Target, antibiotic biosynthesis monooxygenase from Ignavibacteria (possibly one domain of a longer protein): MNILRITALANPEKELELKQALKSALDKTSRFEGVKNCCCKSIFEENIFHVEQEWESSSSLQSYLNSKEFQFLIGAITVLGELIEQKIINATSVEEIQ
Binder, the starting nanobody (VHH): QVQLQESGGGLVQAGGSLRLSCAASERDFSKFFFGWFRQAPGREREFLAQILSDGETTYYAESVKDRTTISRDNAKNTVYLEMNNLNADDTGIYFCAAMRIIVRGGFTPEKYWGQGTQVTVSS

Backbone model:
């Protein structure tokens, strides 16, 4: 499983606009082949958004990174805010903790 | 390096229209997506419009979407901004930006700014 994690910081007075654009971008992403889950959350601060996407394979994620859907996501972040963190996490196993 | 040059600015009457051009000196113009921004004196730079590399997908700031059109001509390496029904609040320096995403396992966004063109709206 490959996890794409992005953190965005909204420009002053652009928090609502960025939130709306991220929702639209993630709706577009949710239709992409090979995505298992995508979400965006703001924790404690209205101007910081955490985007997380779970992908079935490295190849499906790489196809997405080259897509117009990803251009739209990055475009929204860079016009309404700032991309402050980006990570790709390779998980080889997932276990529920009891 | 991407060099961008805006043109078409100047003095415009209120209620009039503007058409700006952004010429890019880039061999891979078609791989870039573009945005138009403006900056009024003493204010932060404001997003206006964006067009993706497919030339069809556009995104507009809510405040201007009813009177603004972004377009691109890959044959001329040029991006255009048209805005109608101008008012004094539209006065400022207009910038184009070129963006691309370098994908090499991960990704690296790149952004390049033009020098800007002045638009002044008078009544």
């Amino acid at each position: 499983m490959n996890i794409l994690r992005i953190t965005a910081l909204a420009n002053p007075e652009k928090e609502l606009e960025l939130k709306q654009a991220l929702k639209s971008a993630l709706d577009k992403t949710s239709r992409f082949e090979g995505v298992k889950n995508c979400c965006c959350k703001s924790i404690f601060e209205e101007n910081i958004f955490h985007v997380e996407q779970e992908w079935e394979s490295s190849s499906s994620l790489q196809s997405y990174l080259n897509s117009k859907e990803f251009q739209f996501l990055i475009g929204a972040i860079t016009v309404l805010g700032e991309l402050i963190e980006q990570k790709i996490i390779n998980a080889t196993s997932v276990e529920e903790i009891q | 390096q991407v060099q961008l040059q805006e043109s078409g600015g100047g003095l415009v009457q209120a209620g009039g229209s503007l058409r700006l051009s952004c010429a890019a000196s880039e061999r891979d113009f078609s791989k870039f997506f573009f945005g138009w921004f403006r900056q009024a004196p003493g204010r932060e730079r404001e997003f206006l419009a964006q067009i993706l590399s497919d030339g069809e997908t556009t995104y507009y700031a809510e405040s201007v979407k009813d009177r603004t059109t972004i377009s691109r001509d890959n044959a001329k390496n040029t991006v255009y901004l048209e805005m109608n029904n101008l008012n004094a609040d539209d006065t400022g320096i207009y910038f184009c930006a070129a963006m691309r995403i370098i994908v090499r396992g991960g990704f690296t966004p790149e952004k390049y700014w033009g020098q800007g063109t002045q638009v002044t709206v008078s009544s």

Residues are numbered sequentially along each chain shown, so the nanobody numbers do not follow an antibody scheme. Every structure and every outcome below is a model's prediction; nothing here has been measured at the bench.

The site on the target combines helices and strands. The helices contribute hydrophobic residues, among them Leu65, Phe70, Phe72, Ile74, Val79 and Leu80, interspersed with polar Gln62, Asn66 and Gln71 and positively charged Lys68. The strands add Leu4, Ile6, Leu83, Gln86 and Ile88. It is largely a greasy surface with polar groups at intervals.

The starting nanobody meets it mainly through CDR2 and CDR3. In CDR3, Ile101, Val103, Phe107 and Pro109 cover hydrophobic ground, while the backbones of Gly105 and Phe107 hydrogen-bond to target Gln62 and Gln86. In CDR2, Leu52 lies on Gln71 and Phe72, Ser53 hydrogen-bonds to Gln71, and Asp54 forms a salt bridge with Lys68. Phe33 in CDR1 and Phe47 in the framework add contacts with Gln71 and Val79.

Each mutant is built on the best design so far, called the template. For each one, try to predict the outcome from the chemistry before reading on.

### Mutant 1: p.Phe107Trp

Phe107 is in CDR3. In the template its ring touches target Leu4, Ile6, Leu65, Phe70, Ile74 and Gln86, and its backbone hydrogen-bonds to Gln86. The mutation swaps one aromatic side chain for a larger one.

The mutant ranks far lower, so the template stays as it is. Yet Trp107 keeps all the old contacts, including the backbone hydrogen bond, and adds Leu83 and Ile88. The contacts do not explain the drop, which is a useful warning that a longer contact list does not guarantee a better prediction.

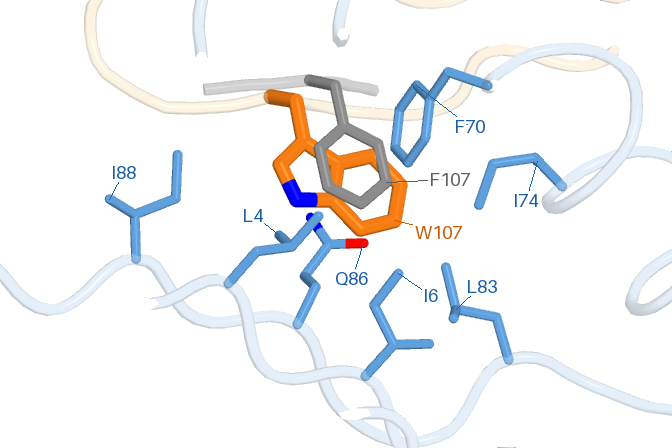
Close-up of p.Phe107Trp, with the old side chain in gray, the new one in orange and target residues Leu4, Ile6, Phe70, Ile74, Leu83, Gln86 and Ile88 in blue. Throughout, dashed lines are the polar contacts of just the one model drawn; only those that persist from model to model count as bonds in the text.

### Mutant 2: p.Gly105Arg with p.Gly106Thr

These neighbors are also in CDR3. The backbone of Gly105 hydrogen-bonds to target Gln62, and Gly106 lies only marginally near Leu65 and Ile88. The two mutations give side chains to residues that had none, one of them long and positively charged.

Predicted affinity is lower, and the template is kept. Arg105 retains the backbone hydrogen bond to Gln62, the backbone of binder Arg104 gains one to the same residue, and Thr106 stays loosely near Ile88. Nothing in these contacts accounts for the loss, and because the mutations arrive together, neither can be blamed alone.

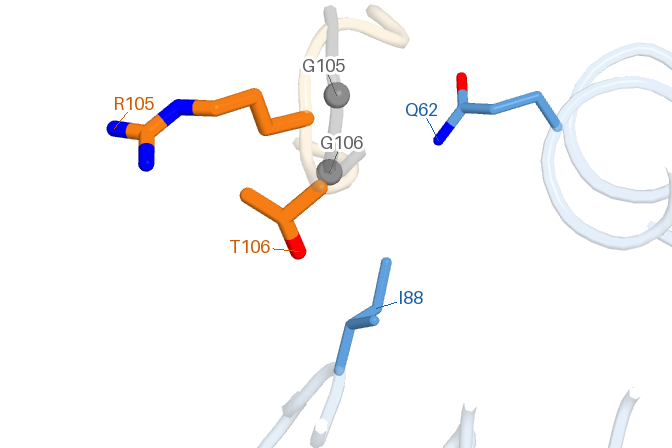
Close-up of p.Gly105Arg and p.Gly106Thr, with target residues Gln62 and Ile88.

### Mutant 3: p.Val103Gln

Val103, in CDR3, rests its small hydrophobic side chain against target Leu65 and Asn66. Glutamine is longer and polar, and could in principle hydrogen-bond.

The mutant is predicted to destabilize the complex by a large margin, so the template does not change. The model gives no reliable placement for this complex, so there are no new contacts to interpret. A likely reason is that a polar amide is a poor substitute for a hydrophobic side chain beside Leu65.

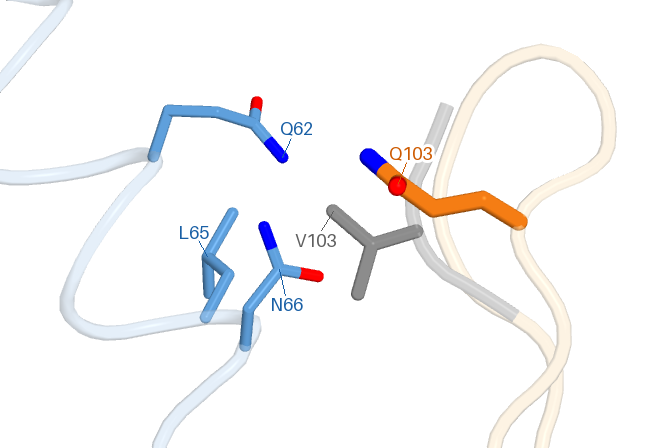
Close-up of p.Val103Gln, with target residues Gln62, Leu65 and Asn66.

### Mutant 4: p.Asp54Asn

Asp54 in CDR2 forms a salt bridge with target Lys68. Asparagine is nearly the same size but carries no charge, so this is a clean test of the charge.

The mutant comes out behind in the prediction, and the template stands. Asn54 has only slight contact with Lys68 and Gln71, although binder Tyr59 now reaches Leu80. The probable reason is the lost charge: a neutral side chain cannot form a salt bridge with lysine.

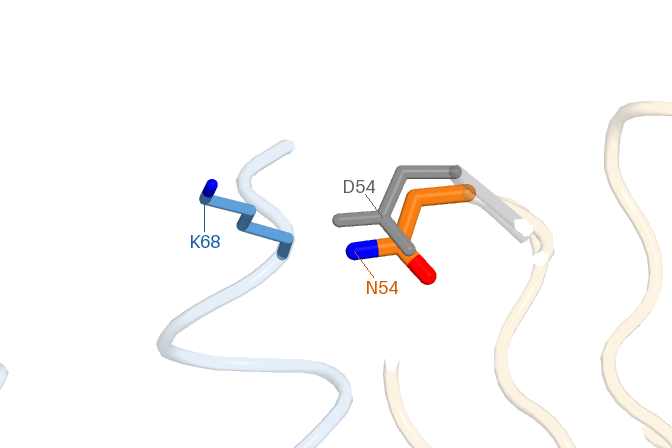
Close-up of p.Asp54Asn, with target residue Lys68.

### Mutant 5: p.Leu52Ile with p.Phe107Val

Leu52, in CDR2, lies against target Gln71 and Phe72. Phe107, in CDR3, has the broad hydrophobic contacts and the backbone hydrogen bond to Gln86 described above. The first mutation only reshapes an aliphatic side chain, while the second replaces an aromatic ring with a much smaller group.

This double mutant ranks far lower, leaving the template in place. Its predicted pose is too uncertain to assign contacts to either new residue. Valine's smaller size may leave the surface around Phe70 and Ile74 poorly covered, but the pair does not show which mutation does the harm.

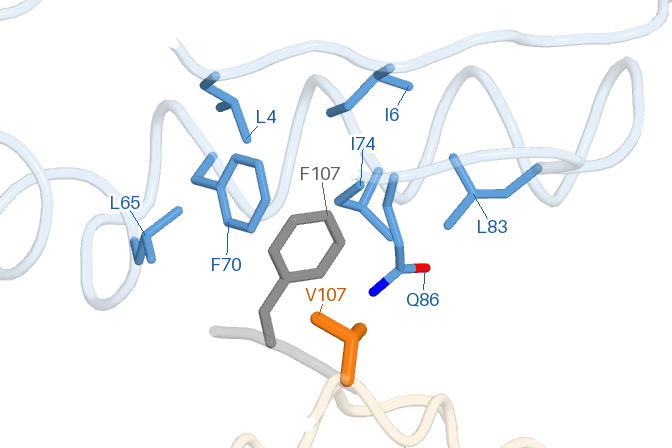
Close-up of p.Phe107Val laid onto the earlier design's pose, with target residues Leu4, Ile6, Leu65, Phe70, Ile74, Leu83 and Gln86.

### Mutant 6: p.Ile101Asn

Ile101 in CDR3 touches target Phe70, Gln71 and Ile74, a mostly hydrophobic setting. Asparagine is smaller and polar.

A large reduction in affinity is expected, and the template carries on unchanged. Again the model cannot settle on a dependable pose, so no contacts can be read for Asn101. The loss fits a simple inference: an amide gains little next to Phe70 and Ile74, where an aliphatic side chain is at home.

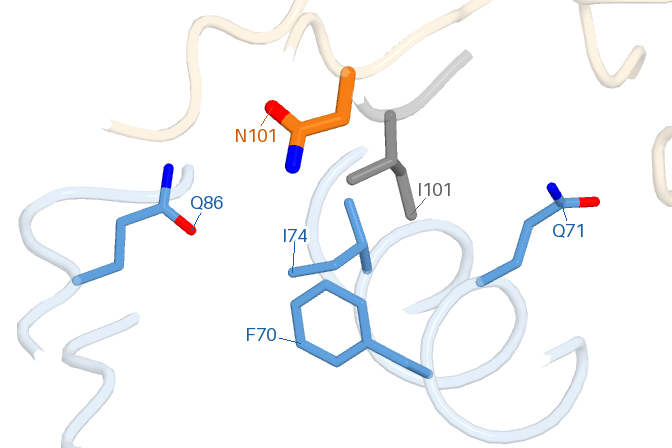
Close-up of p.Ile101Asn, with target residues Phe70, Gln71, Ile74 and Gln86.

### Mutant 7: p.Pro109Leu with p.Lys111His

Both residues are near the end of CDR3. Pro109 touches target Ile74 and Leu83, and Lys111 makes slight contact with Thr78. The mutations replace a rigid ring with a flexible aliphatic chain, and a long charged side chain with a smaller aromatic one.

The mutant ranks higher, and it becomes the new template. Leu109 keeps Ile74 but not Leu83, and His111 has no lasting contact with the target. Elsewhere, binder Gln50 hydrogen-bonds to Thr78 and touches Val79, and Thr57 reaches Phe72, while the Asp54 salt bridge with Lys68 and the contact between Phe107 and Leu65 disappear. The interface is rearranged rather than simply enlarged, and the gain cannot be assigned to either mutation.

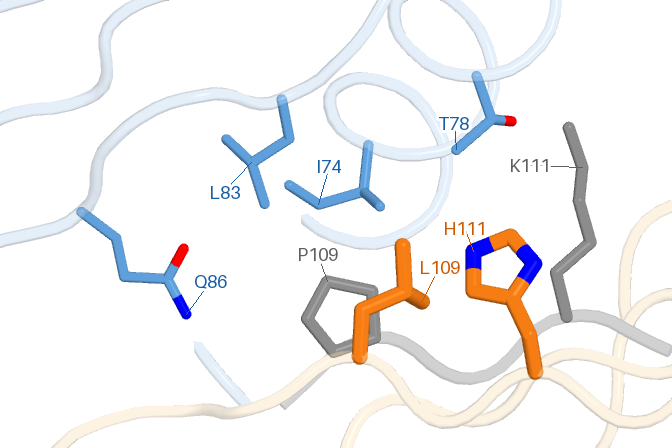
Close-up of p.Pro109Leu and p.Lys111His, with target residues Ile74, Thr78, Leu83 and Gln86.

### Mutant 8: p.Ile101Leu

Ile101 still touches target Phe70, Gln71 and Ile74 in the new template. Leucine has the same atoms and similar hydrophobicity, but branches at a different point.

Predicted affinity is lower, so the template is retained. Leu101 touches the same three target residues, and the contacts therefore do not explain the result. The difference in side-chain shape is one possible cause.

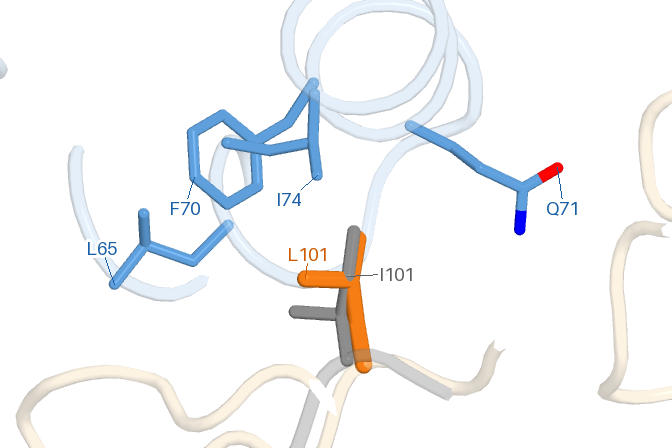
Close-up of p.Ile101Leu, with target residues Leu65, Phe70, Gln71 and Ile74.

### Mutant 9: p.Leu52His

Leu52 in CDR2 keeps its place against target Gln71 and Phe72. Histidine brings a polar aromatic ring to a position held by an aliphatic chain.

The mutant is predicted to destabilize the complex, and the template remains. His52 still touches Gln71 and Phe72, and binder Leu109 gains Leu83, but Thr57 loses its contact with Phe72. A reasonable inference is that the more polar histidine is less suited than leucine to the hydrophobic face of Phe72.

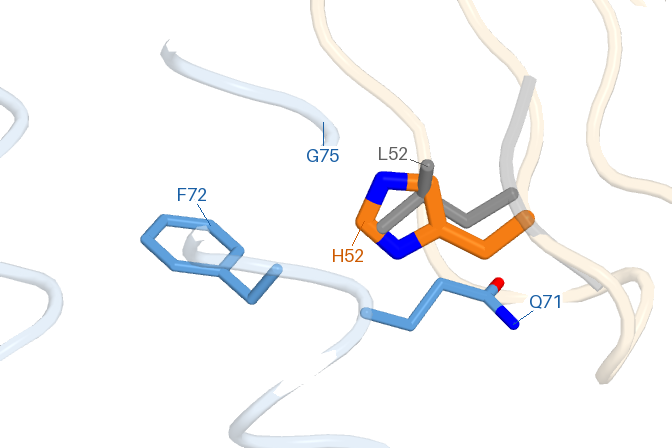
Close-up of p.Leu52His, with target residues Gln71, Phe72 and Gly75.

### Mutant 10: p.Tyr59Leu

Tyr59, toward the end of CDR2, touches target Val79. The mutation removes an aromatic ring and its hydroxyl, leaving a shorter, purely aliphatic side chain.

The mutant comes out ahead in the prediction and is carried forward as the template. Leu59 rests against Ala76 and Leu80 instead. Around it, Phe33 gains Gly75, Phe37 gains Val79 and Phe47 gains Leu80, at the cost of the hydrogen bond from Gln50 to Thr78. Leucine probably suits this spot because it is hydrophobic and compact, like the alanine and leucine it meets.

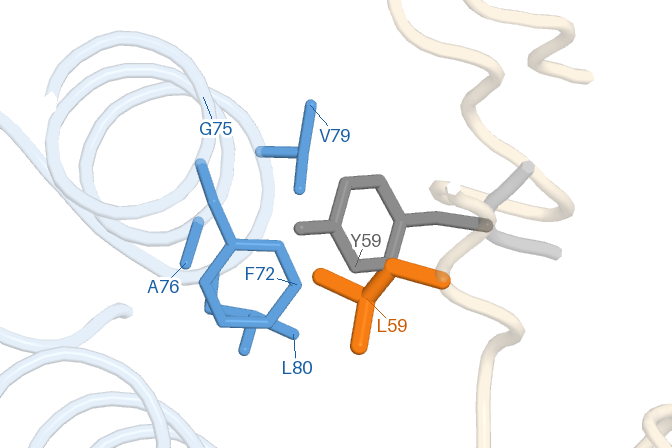
Close-up of p.Tyr59Leu, with target residues Phe72, Gly75, Ala76, Val79 and Leu80.

### Mutant 11: p.Phe107Tyr

In the current template, Phe107 touches target Phe70, Ile74, Leu83 and Gln86, with its backbone hydrogen-bonded to Gln86. Tyrosine keeps the ring and adds a hydroxyl.

The two designs rank about level, and the template is kept. Tyr107 touches Leu65, Phe70, Ile74 and Gln86, and its side chain, rather than its backbone, now hydrogen-bonds to Gln86. Gln50 also gains a hydrogen bond to the backbone of Gly75, while Leu109 loses Thr78. The likely reading is that the aromatic ring matters here and the gains and losses around it roughly cancel.

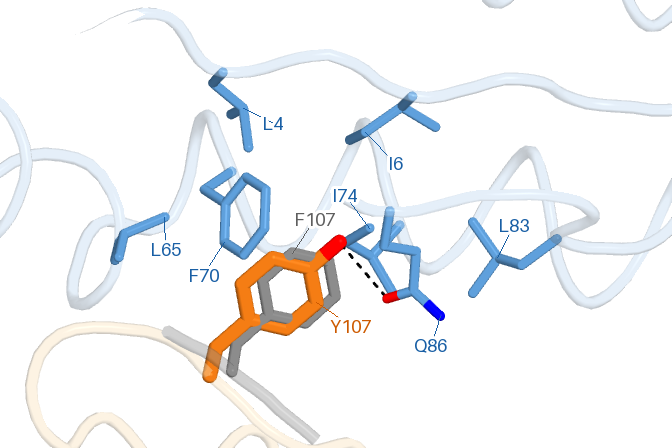
Close-up of p.Phe107Tyr, with target residues Leu4, Ile6, Leu65, Phe70, Ile74, Leu83 and Gln86.

### Mutant 12: p.Phe107Trp, in the current template

This is the mutation of mutant 1, now in a binder that also carries Leu59, Leu109 and His111. Phe107 has the same contacts as in the previous comparison.

This time the predicted affinity is essentially unchanged, and the template stays. Trp107 touches Leu4, Ile6, Leu65, Phe70, Ile74 and Gln86, and its side chain hydrogen-bonds to Gln86. The same mutation ranked far lower in the starting design, so its effect depends on the surrounding residues, though which of them matters is not resolved.

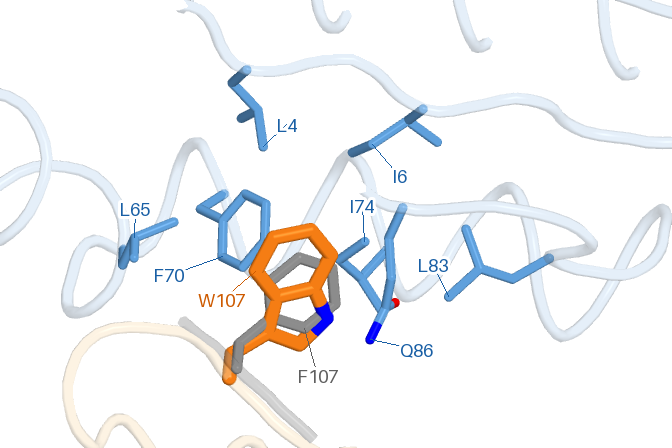
Close-up of p.Phe107Trp in the later template, with target residues Leu4, Ile6, Leu65, Phe70, Ile74, Leu83 and Gln86.

### Mutant 13: p.Ser53His

Ser53 in CDR2 hydrogen-bonds to target Gln71 through both its backbone and its side chain. Histidine can also hydrogen-bond, but is much larger.

The mutation is expected to reduce affinity, so the template persists. His53 preserves both hydrogen bonds and adds side-chain contact with Gln71. On contacts alone it should do no worse, so the cause stays open; the extra bulk may carry a cost that the contacts do not show.

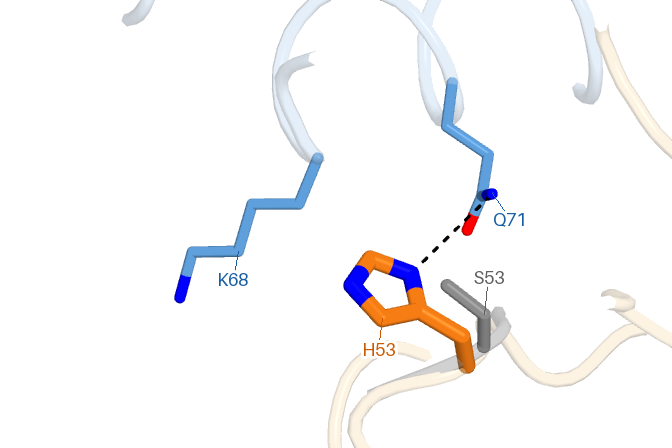
Close-up of p.Ser53His, with target residues Lys68 and Gln71.

### Mutant 14: p.Leu52Ile

Leu52 again lies on target Gln71 and Phe72. Isoleucine was tried here earlier, but only alongside p.Phe107Val; now it stands alone.

The mutant ranks about the same, and the template is not replaced. Ile52 keeps Gln71 and Phe72 and adds Lys68, which Asp54 also touches again, though without a salt bridge. The two aliphatic side chains seem interchangeable here, probably because they are alike in size and hydrophobicity.

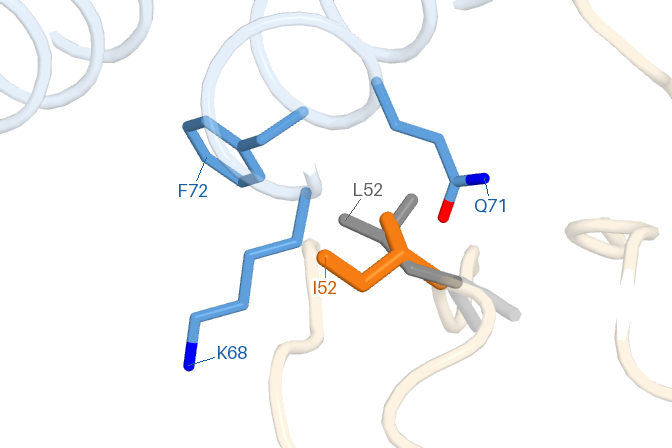
Close-up of p.Leu52Ile, with target residues Lys68, Gln71 and Phe72.

### Mutant 15: p.Thr57Leu

Thr57 in CDR2 touches target Phe72. Leucine is larger and more hydrophobic.

No real change is predicted, and the template holds. Leu57 keeps Phe72 and extends to Lys28 and Lys68, while Gln50 hydrogen-bonds to the backbone of Gly75. The added reach brings no predicted gain, perhaps because two of the new neighbors are charged lysines, which offer little to an aliphatic chain.

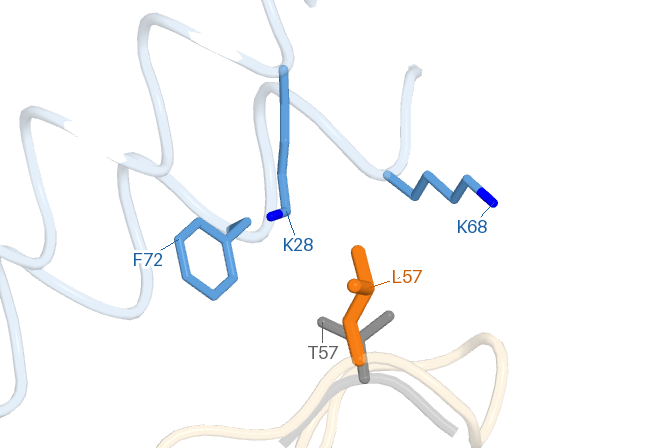
Close-up of p.Thr57Leu, with target residues Lys28, Lys68 and Phe72.

### Mutant 16: p.Leu59Tyr with p.Met99Asp

Leu59 touches target Ala76 and Leu80; Met99, in CDR3, is only marginally near Thr78. The first mutation restores the original tyrosine, and the second puts a negative charge where a hydrophobic side chain was.

The mutant ranks lower, and the template is unchanged. Tyr59 returns to Val79, and Asp99 has no lasting contact. Gln50 gains hydrogen bonds to Thr78 and the backbone of Gly75, but Phe37 loses Val79, Phe47 loses Leu80, and the backbone of binder Glu62 loses its hydrogen bond to target Glu17. The comparison in mutant 10 already favors leucine over tyrosine at 59, so the reversal alone could account for the drop; any share due to Asp99 is unknown.

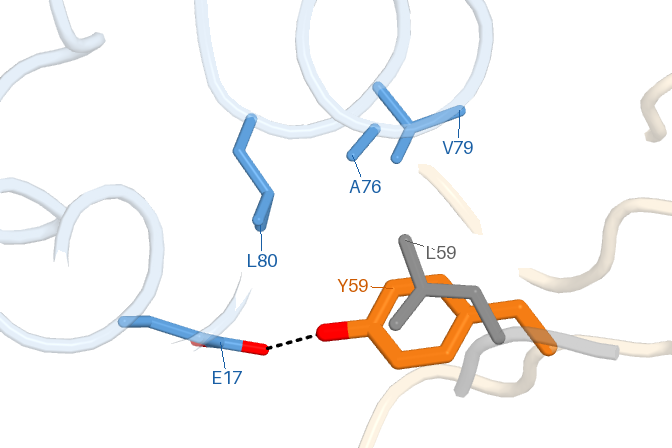
Close-up of p.Leu59Tyr, with target residues Glu17, Ala76, Val79 and Leu80.

### Mutant 17: p.Gly106Asp with p.His111Thr

Gly106 in CDR3 sits at the margin of target Leu65 and Ile88, and His111 has no lasting contact. The mutations add a charged side chain at 106 and a small polar one at 111.

The mutant ranks level with the template, which is retained. Asp106 hydrogen-bonds to Gln86, and Thr111 remains without lasting contact. The new hydrogen bond brings no overall predicted benefit, and the pairing hides whether the two mutations offset each other.

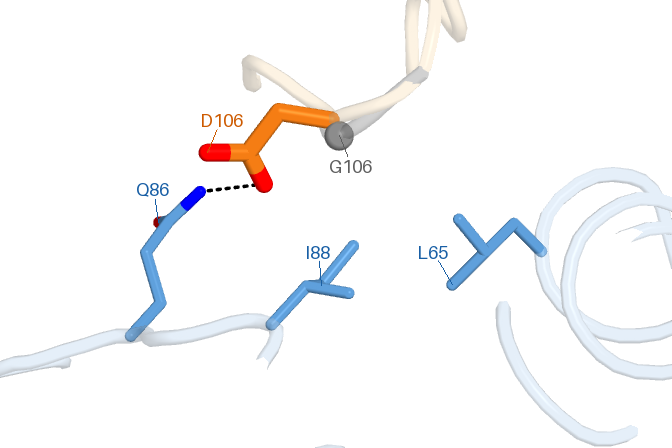
Close-up of p.Gly106Asp, with target residues Leu65, Gln86 and Ile88.

### The final design

The best design is the template set by mutant 10. It differs from the starting nanobody by p.Tyr59Leu, p.Pro109Leu and p.Lys111His, and it ranks far higher in the prediction, with a confidently modelled interface.

Final binder: QVQLQESGGGLVQAGGSLRLSCAASERDFSKFFFGWFRQAPGREREFLAQILSDGETTLYAESVKDRTTISRDNAKNTVYLEMNNLNADDTGIYFCAAMRIIVRGGFTLEHYWGQGTQVTVSS

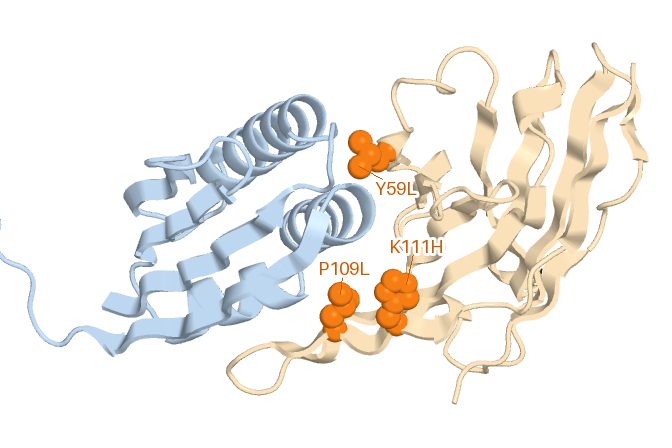
The whole final complex, with the target in pale blue, the binder in pale orange and the side chains that differ from the start as orange spheres.

### What this target wants from a binder

The predictions favor hydrophobic side chains at the core of the interface. Position 101 calls for isoleucine, with leucine lower and asparagine much lower. Position 103 favors valine over glutamine. Position 52 accepts leucine or isoleucine but not histidine, and position 59 prefers leucine to tyrosine.

Position 107 suits an aromatic residue. In the later template phenylalanine, tyrosine and tryptophan rank alike, but tryptophan fares badly in the starting design, and valine was tried only within a failing pair.

Polar contacts matter at particular places. Serine at 53, bonded to Gln71, is favored over histidine. Aspartate at 54 outranks asparagine in the starting design, yet its salt bridge with Lys68 is absent from the better final model, so its value there is uncertain. Threonine and leucine are equivalent at 57.

Some lessons stay provisional. Leucine at 109 and histidine at 111 help as a pair, with neither credited alone. Arginine at 105 with threonine at 106 is best avoided, although aspartate at 106, paired with threonine at 111, is tolerated.

Above all, the predictions advise against placing polar side chains on the hydrophobic patch, and against assuming that more contacts mean a better binder.